The starting design is a 64-residue minibinder that lays its third helix along a mostly helical face of the target, a lysozyme inhibitor LprI N-terminal domain-containing protein.

Target: MKKIMAFILLSYSAAPFALQIDRNNLYSPAYTKCLDNAKGEHPSVMSCIEDEKILLRKMSLERLHDDIHDDEQTKLALKIKNMDSMWALFVREKCTVILELGGQRGEMLKGDCEVREEIERLRYIREIFIESEI

Starting design: MTTKEIIEAAQKVLDNPKSKEQLEKAYDALEEVYESLPDDDENAKTIVIVMLDIDIEVLYIDDN

This is the structural model for those sequences.
Amino acid sequence: MKKIMAFILLSYSAAPFALQIDRNNLYSPAYTKCLDNAKGEHPSVMSCIEDEKILLRKMSLERLHDDIHDDEQTKLALKIKNMDSMWALFVREKCTVILELGGQRGEMLKGDCEVREEIERLRYIREIFIESEI
Amino acid sequence: MTTKEIIEAAQKVLDNPKSKEQLEKAYDALEEVYESLPDDDENAKTIVIVMLDIDIEVLYIDDN
């Protein structure tokens, strides 16, 4: 007798996806604008996510490249780079859990999880090289 | 094949990349040489820089 309420309240809402995004300036202005223009539409949101992941990965690699000035920084950059495959596997497993939410919303939130992880990796790289400076 | 010859070959791939597979093979050759070098080898920095340049180039080549 207790299943009737669940049938009536099932609904999909892709429209408020942009409203669910954290607005604490975690994201780049370009990414935020891309998501605002997407209006919660799945193909447009996924395009924003893919472009931002590529940009963030490029920034991380460029940071490693630009900070190599001596043998110690070379070894440090390589150690960070050698963790990349394990990090990528962890991110994939962590963010794939979100697909249990189902549908297009689950896919968009998984993508957002991956963007956030790329931001955290870039922050980690920046912090490591700040601490290595003397 | 010398360390400097492997580096030069990888730089030629970067100058005109034809495929993700070509870039990945150049990367793997550099990584193998790096693992064989003494810690203070004069080529170690250049190898890591070229490996990073390859990784950047791979981001923009279609991988599906």

Every structure and binding outcome described here is a computational prediction rather than a measurement.

Along that helix, the binder's Val48, Leu52, Ile56 and Leu59 cover a largely nonpolar strip that includes the target's Leu61, Leu64, Thr74 and Leu78. The binder's Asp53 hydrogen-bonds to the target's His65, and its Asp55 forms a salt bridge with the target's Lys81. From the second helix, Tyr27 and Tyr34 reach the target's Lys81 and Leu78, respectively.

The first design, Asp39→Met/Leu52→Glu, is predicted to bind far more weakly than the start, which remains the running best. No reliable pose emerges. The binder's loop residue Asp39 only grazes the target's Lys75, whereas Leu52 lies against the target's Leu64, His65 and Lys81. Burying a charge there is the likelier cost, though the replacements are not separated.

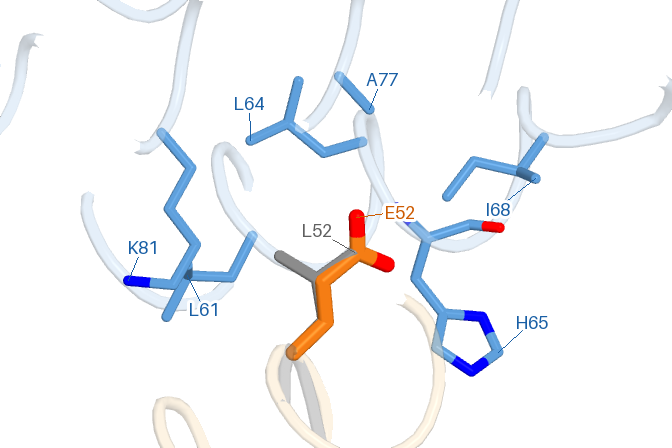
Leu52→Glu laid onto the earlier pose near the target's Leu64, His65 and Lys81, with the old side chain gray, the new one orange and target residues blue. Only one of the repeated predictions is pictured each time, with dashes for its possible hydrogen bonds; the text follows the consensus of the predictions, so the two can differ.

The predicted effect of Val48→Ile on binding is detrimental. Valine rests on the target's Thr74 and Leu78, while isoleucine keeps only Leu78, suggesting little room for an extra carbon.

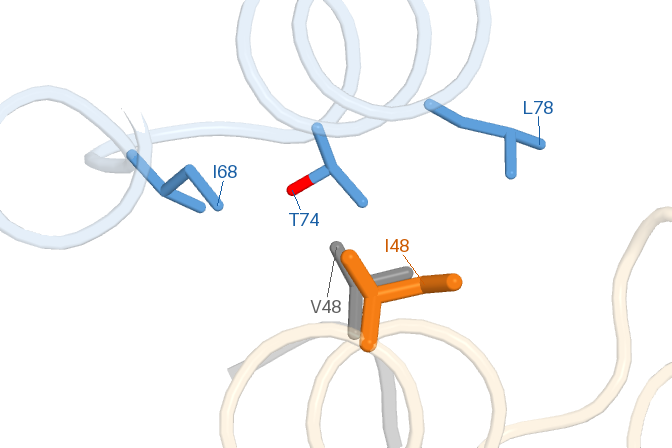
Val48→Ile beside the target's Ile68, Thr74 and Leu78.

Modelling suggests that Met51→Ala severely hinders recognition of the target, leaving no dependable pose. Methionine merely brushes the target's Leu78, so its contacts do not explain the loss; it may support the binder's own packing.

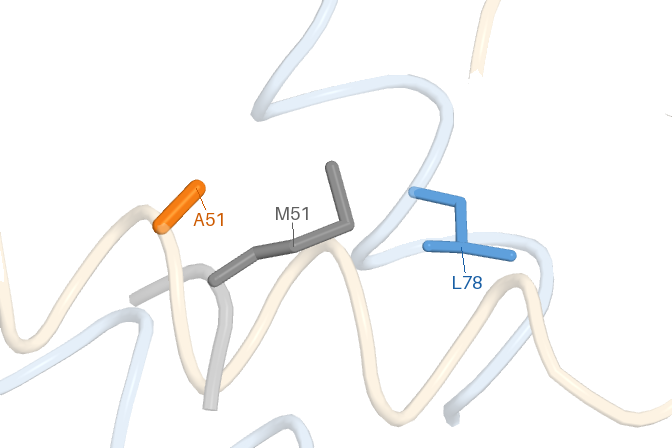
Met51→Ala near the target's Leu78.

Against the running best, Leu52→Ile/Leu59→Phe is computed to be much worse, and its placement is uncertain. Leu52 sits mid-interface, and Leu59 meets the target's Arg57, Lys58 and Leu61. Both replacements stay hydrophobic, so the earlier branch of isoleucine or the bulk of phenylalanine may be a poor fit.

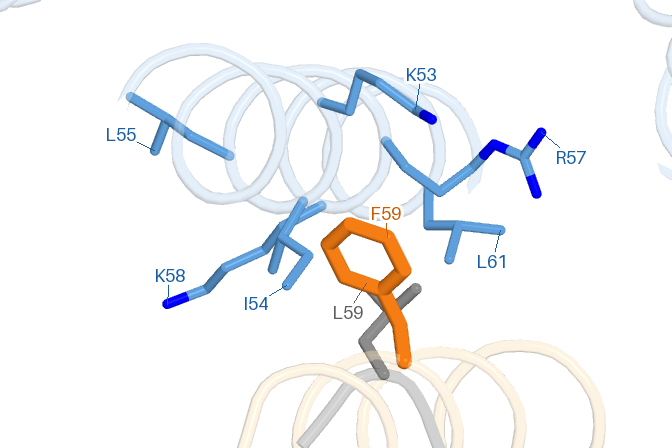
Leu59→Phe laid onto the earlier pose near the target's Ile54, Arg57, Lys58 and Leu61.

Tyr27→Asn is predicted to benefit binding and becomes the running best. Tyrosine packs against and hydrogen-bonds to the target's Lys81, which asparagine hardly reaches. The binder's Met51 now packs on that lysine, so removing the ring may let the third helix settle more closely.

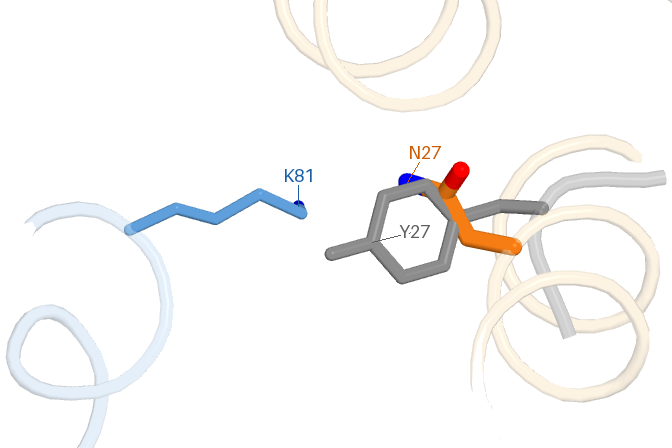
Tyr27→Asn beside the target's Lys81.

As a variant of the running best, Val48→Arg/Leu59→Phe is a far weaker binder in the model. The pose changes: residue 48 leaves the target's Ile68, Thr74 and Leu78 for Ile54, near the like-charged Lys58, while residue 59 moves to the target's Leu64, His65 and Ile68. The original arrangement apparently cannot hold this larger pair.

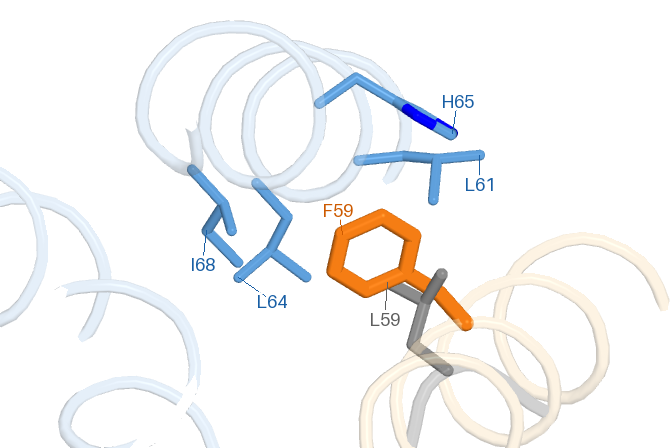
Leu59→Phe, with the old binder laid onto the new pose, near the target's Leu61, Leu64, His65 and Ile68.

The Val48→Thr variant is expected to bind more weakly than the running best. Threonine is about the size of valine, yet it keeps the target's Thr74 and loses Ile68 and Leu78. Its hydroxyl probably suits these nonpolar neighbors less well than a methyl does.

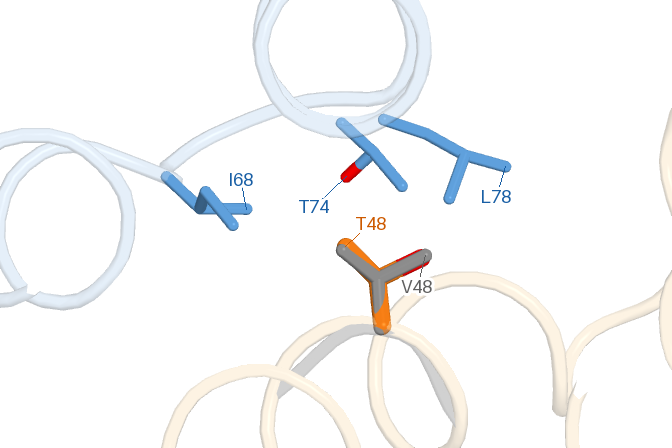
Val48→Thr among the target's Ile68, Thr74 and Leu78.

The computed effect of Leu59→Met is strongly detrimental. Methionine keeps the target's Arg57 and Lys58 but loses Leu61, and the binder's Tyr60 gives up the target's Ile54 while gaining a hydrogen bond to Lys58. Leucine's branched shape may seat this end of the helix better than a flexible chain.

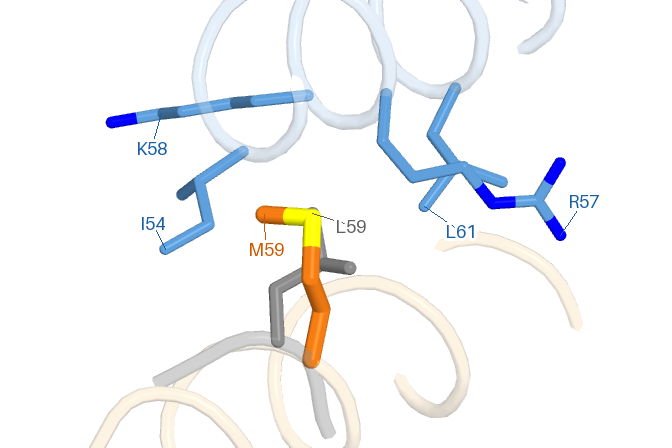
Leu59→Met beside the target's Ile54, Arg57, Lys58 and Leu61.

The model suggests that Glu31→Phe/Asp55→Glu greatly hinders recognition. Residue 31 goes from skimming the target's Asn82 to packing on Leu78. Glu55 keeps the salt bridge to the target's Lys81 but comes close to the target's Asp84. That repulsion may outweigh the added packing, although the phenylalanine could also be responsible.

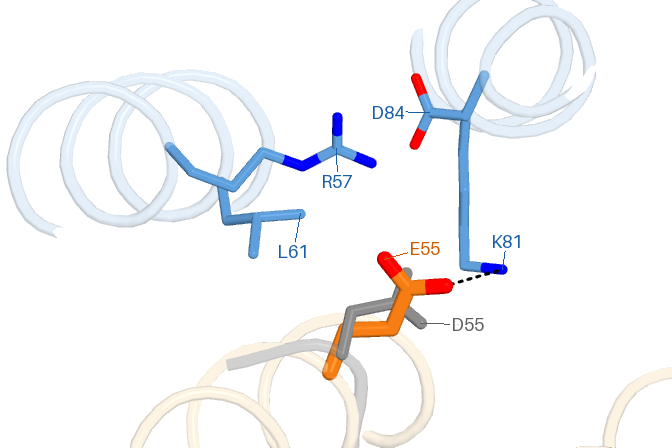
Asp55→Glu near the target's Arg57, Leu61, Lys81 and Asp84.

Compared with the running best, Asp39→Gln/Val48→Ser comes out far worse in prediction, without a credible pose. Asp39 is peripheral, while small, polar serine would probably leave the target's Ile68, Thr74 and Leu78 poorly covered. This agrees with the threonine result without isolating the cause.

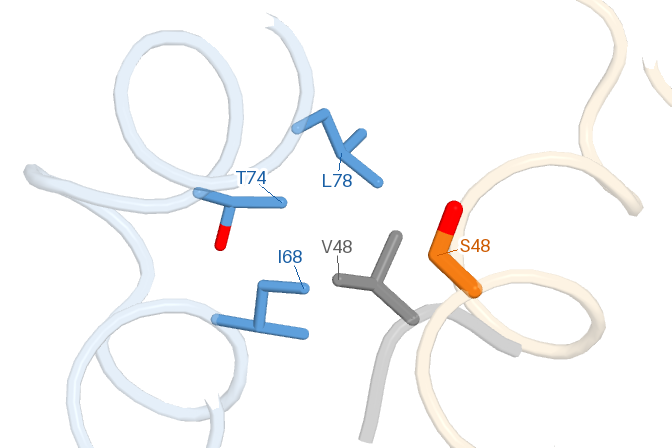
Val48→Ser near the target's Ile68, Thr74 and Leu78.

Leu52→Arg/Ile56→Val is predicted to be highly detrimental, and the binder finds no clear placement. Arginine brings bulk and positive charge to leucine's seat by the target's Leu64, His65 and Lys81, while valine shortens the side chain covering the target's Leu61. Either could disrupt the central packing.

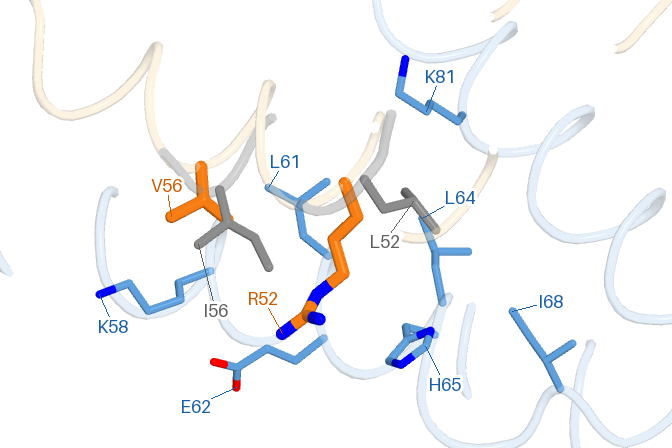
Leu52→Arg/Ile56→Val near the target's Leu61, Leu64, His65 and Lys81.

As a variant of the running best, Met51→Lys/Asp53→Asn is modelled as a much weaker binder, with no trustworthy pose. Met51 by now packs on the target's Leu78 and Lys81, where another lysine could be repelled. Asparagine also removes the charge from the binder's hydrogen bond to the target's His65.

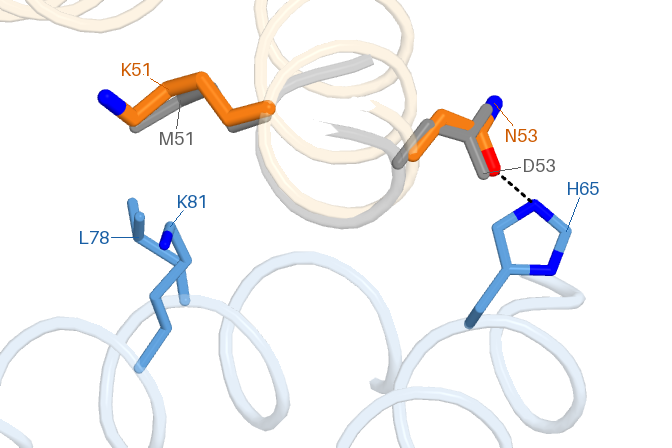
Met51→Lys/Asp53→Asn near the target's His65, Leu78 and Lys81.

The Val48→Thr/Leu59→Arg variant is predicted to bind far more weakly, and its pose is unresolved. Threonine already carries a cost alone, and arginine plausibly adds repulsion from the target's Arg57 and Lys58, whose hydrocarbon stems leucine can cover without a charge conflict.

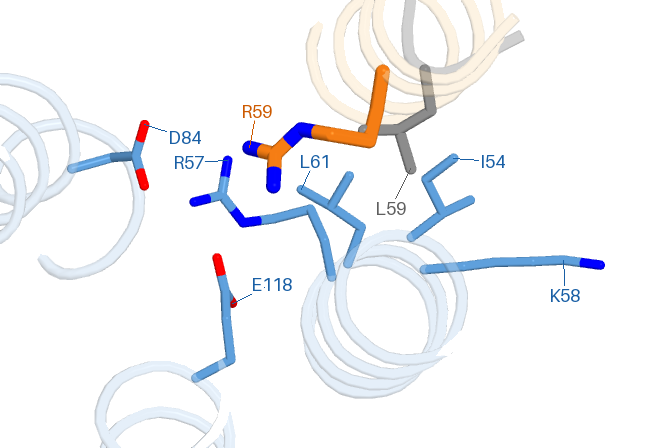
Leu59→Arg laid onto the earlier pose near the target's Ile54, Arg57, Lys58 and Leu61.

The predicted effect of Asp53→Glu/Tyr60→Glu is favorable, and this design becomes the running best. Glu53 keeps the hydrogen bond to the target's His65 and adds packing against it. Residue 60 trades packing on the target's Ile54 and Lys58 for a salt bridge to Lys58, while the binder's Leu59 shifts from the target's Leu61 to Ile54. Longer reach and complementary charge may both contribute.

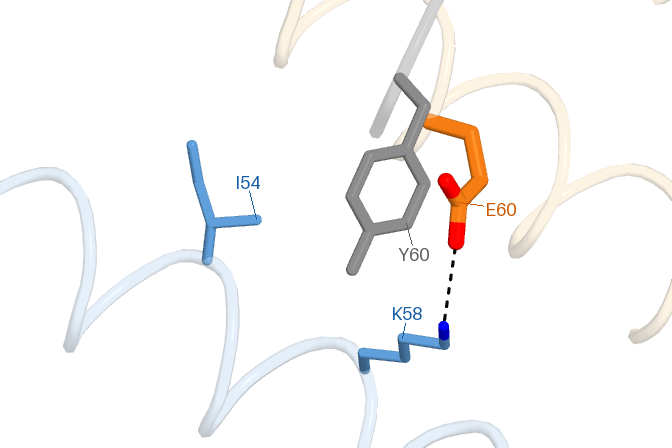
Tyr60→Glu beside the target's Ile54 and Lys58.

Modelling suggests that Glu53→Gln/Ile56→Met hinders recognition. Glutamine retains the hydrogen bond and packing with the target's His65, and methionine adds His65 to isoleucine's contacts with the target's Leu61 and Glu62. The contacts do not account for the decline; lost charge or added flexibility might.

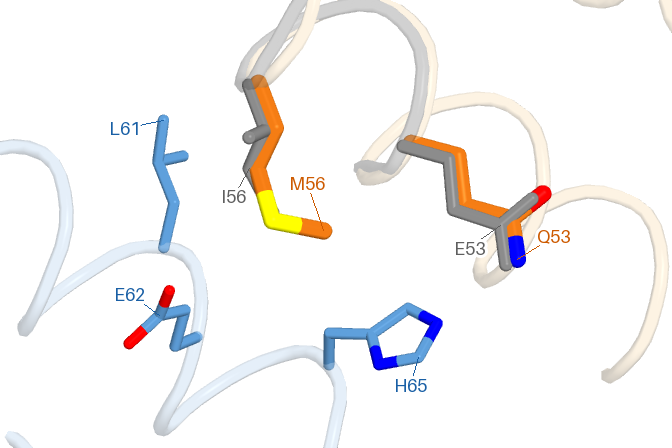
Glu53→Gln/Ile56→Met beside the target's Leu61, Glu62 and His65.

Set against the running best, Lys45→Met/Ile49→Lys is computed to be better and takes its place. Met45 extends lysine's contact with the target's Ile68 along the loop to His69 and Asp70. Where Ile49 makes only glancing contact, Lys49 packs on the target's His65 and Ile68 and hydrogen-bonds to the Ile68 backbone. Together they appear to secure the loop end of the site.

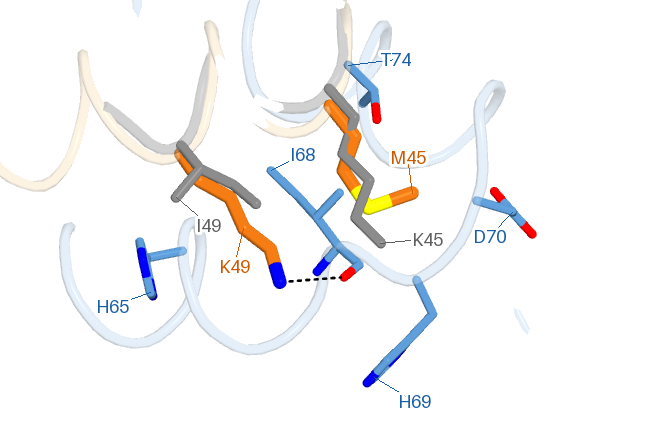
Lys45→Met/Ile49→Lys by the target's His65, Ile68, His69 and Asp70.

Lys49→Glu/Glu53→Arg is predicted to harm binding greatly. Both new side chains still touch the target's His65, but the hydrogen bonds to it and to the Ile68 backbone disappear, as does residue 49's packing on Ile68. Glutamate cannot donate to a backbone carbonyl, and arginine cannot replace an acceptor, so the arrangement of these charges seems to matter.

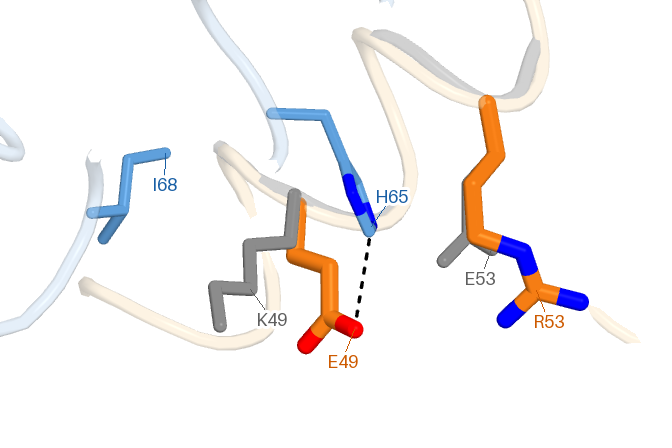
Lys49→Glu/Glu53→Arg beside the target's His65 and Ile68.

As a variant of the running best, Leu52→Asp/Glu53→Asp is expected to be a far weaker binder, and no convincing pose forms. Earlier designs dock with Asp53, so the stronger suspect is Asp52, a short, charged side chain replacing leucine's packing on the target's Leu64, His65 and Lys81.

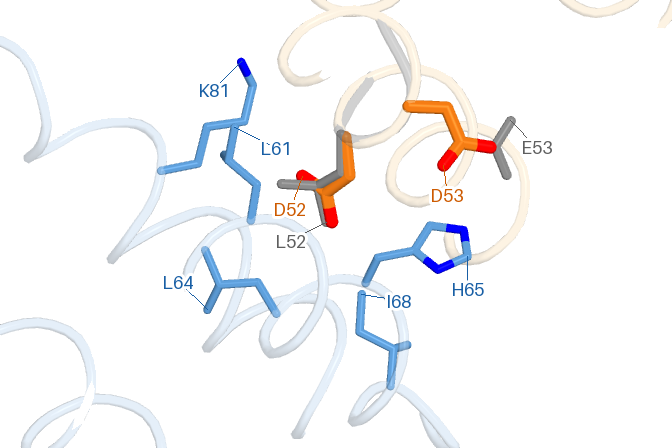
Leu52→Asp/Glu53→Asp laid onto the earlier pose near the target's Leu64, His65 and Lys81.

The Lys49→Arg/Leu59→Lys variant binds far more weakly than the running best in the model. Arg49 keeps the packing but moves its hydrogen bond from the backbone of the target's Ile68 to that of His65. Lys59 exchanges the target's Lys58 for Leu61 and stays against Ile54 and Arg57. Positive charge in this basic patch is a plausible cost, though the shifted bond may matter too.

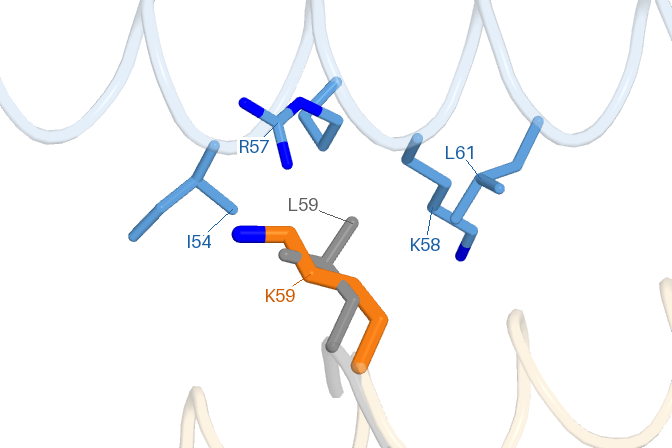
Leu59→Lys among the target's Ile54, Arg57, Lys58 and Leu61.

The best design overall carries Tyr27→Asn/Lys45→Met/Ile49→Lys/Asp53→Glu/Tyr60→Glu. It is predicted to bind far better than the start, with a confidently modelled interface.

Final design: MTTKEIIEAAQKVLDNPKSKEQLEKANDALEEVYESLPDDDENAMTIVKVMLEIDIEVLEIDDN

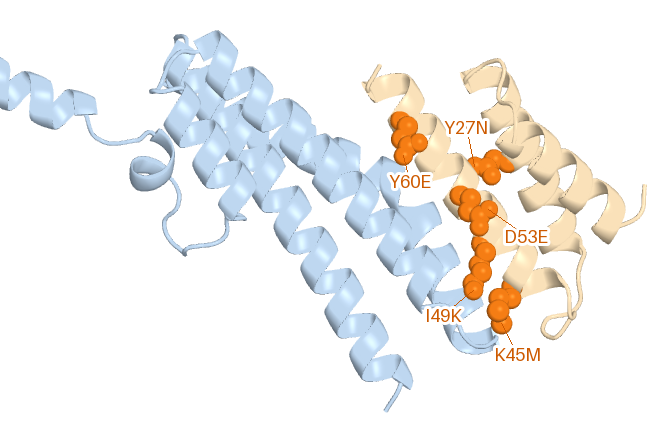
The final complex, with the target pale blue, the binder pale orange and side chains that differ from the start as orange spheres.

For this target, the predictions favor a closely fitted hydrophobic center on the binder's third helix: Val48 against the target's Thr74 and Leu78, Met51 against Lys81, Leu52 against Leu64 and His65, Ile56 against Leu61, and Leu59 against Ile54, Arg57 and Lys58. Even conservative single replacements at 48 and 59 lower predicted binding, as does trimming 51. The evidence for 52 and 56 comes only from paired replacements.

Around that center, the predictions favor matched polar partners: Lys49 donating to the target's Ile68 backbone, Glu53 bonding to His65, and Asp55 and Glu60 pairing with Lys81 and Lys58. Met45 suits the target's loop, and asparagine is preferred to tyrosine at binder position 27. They argue against polar or larger side chains at 48, charge at 52, positive charge at 51 or 59, and swapping the charges at 49 and 53.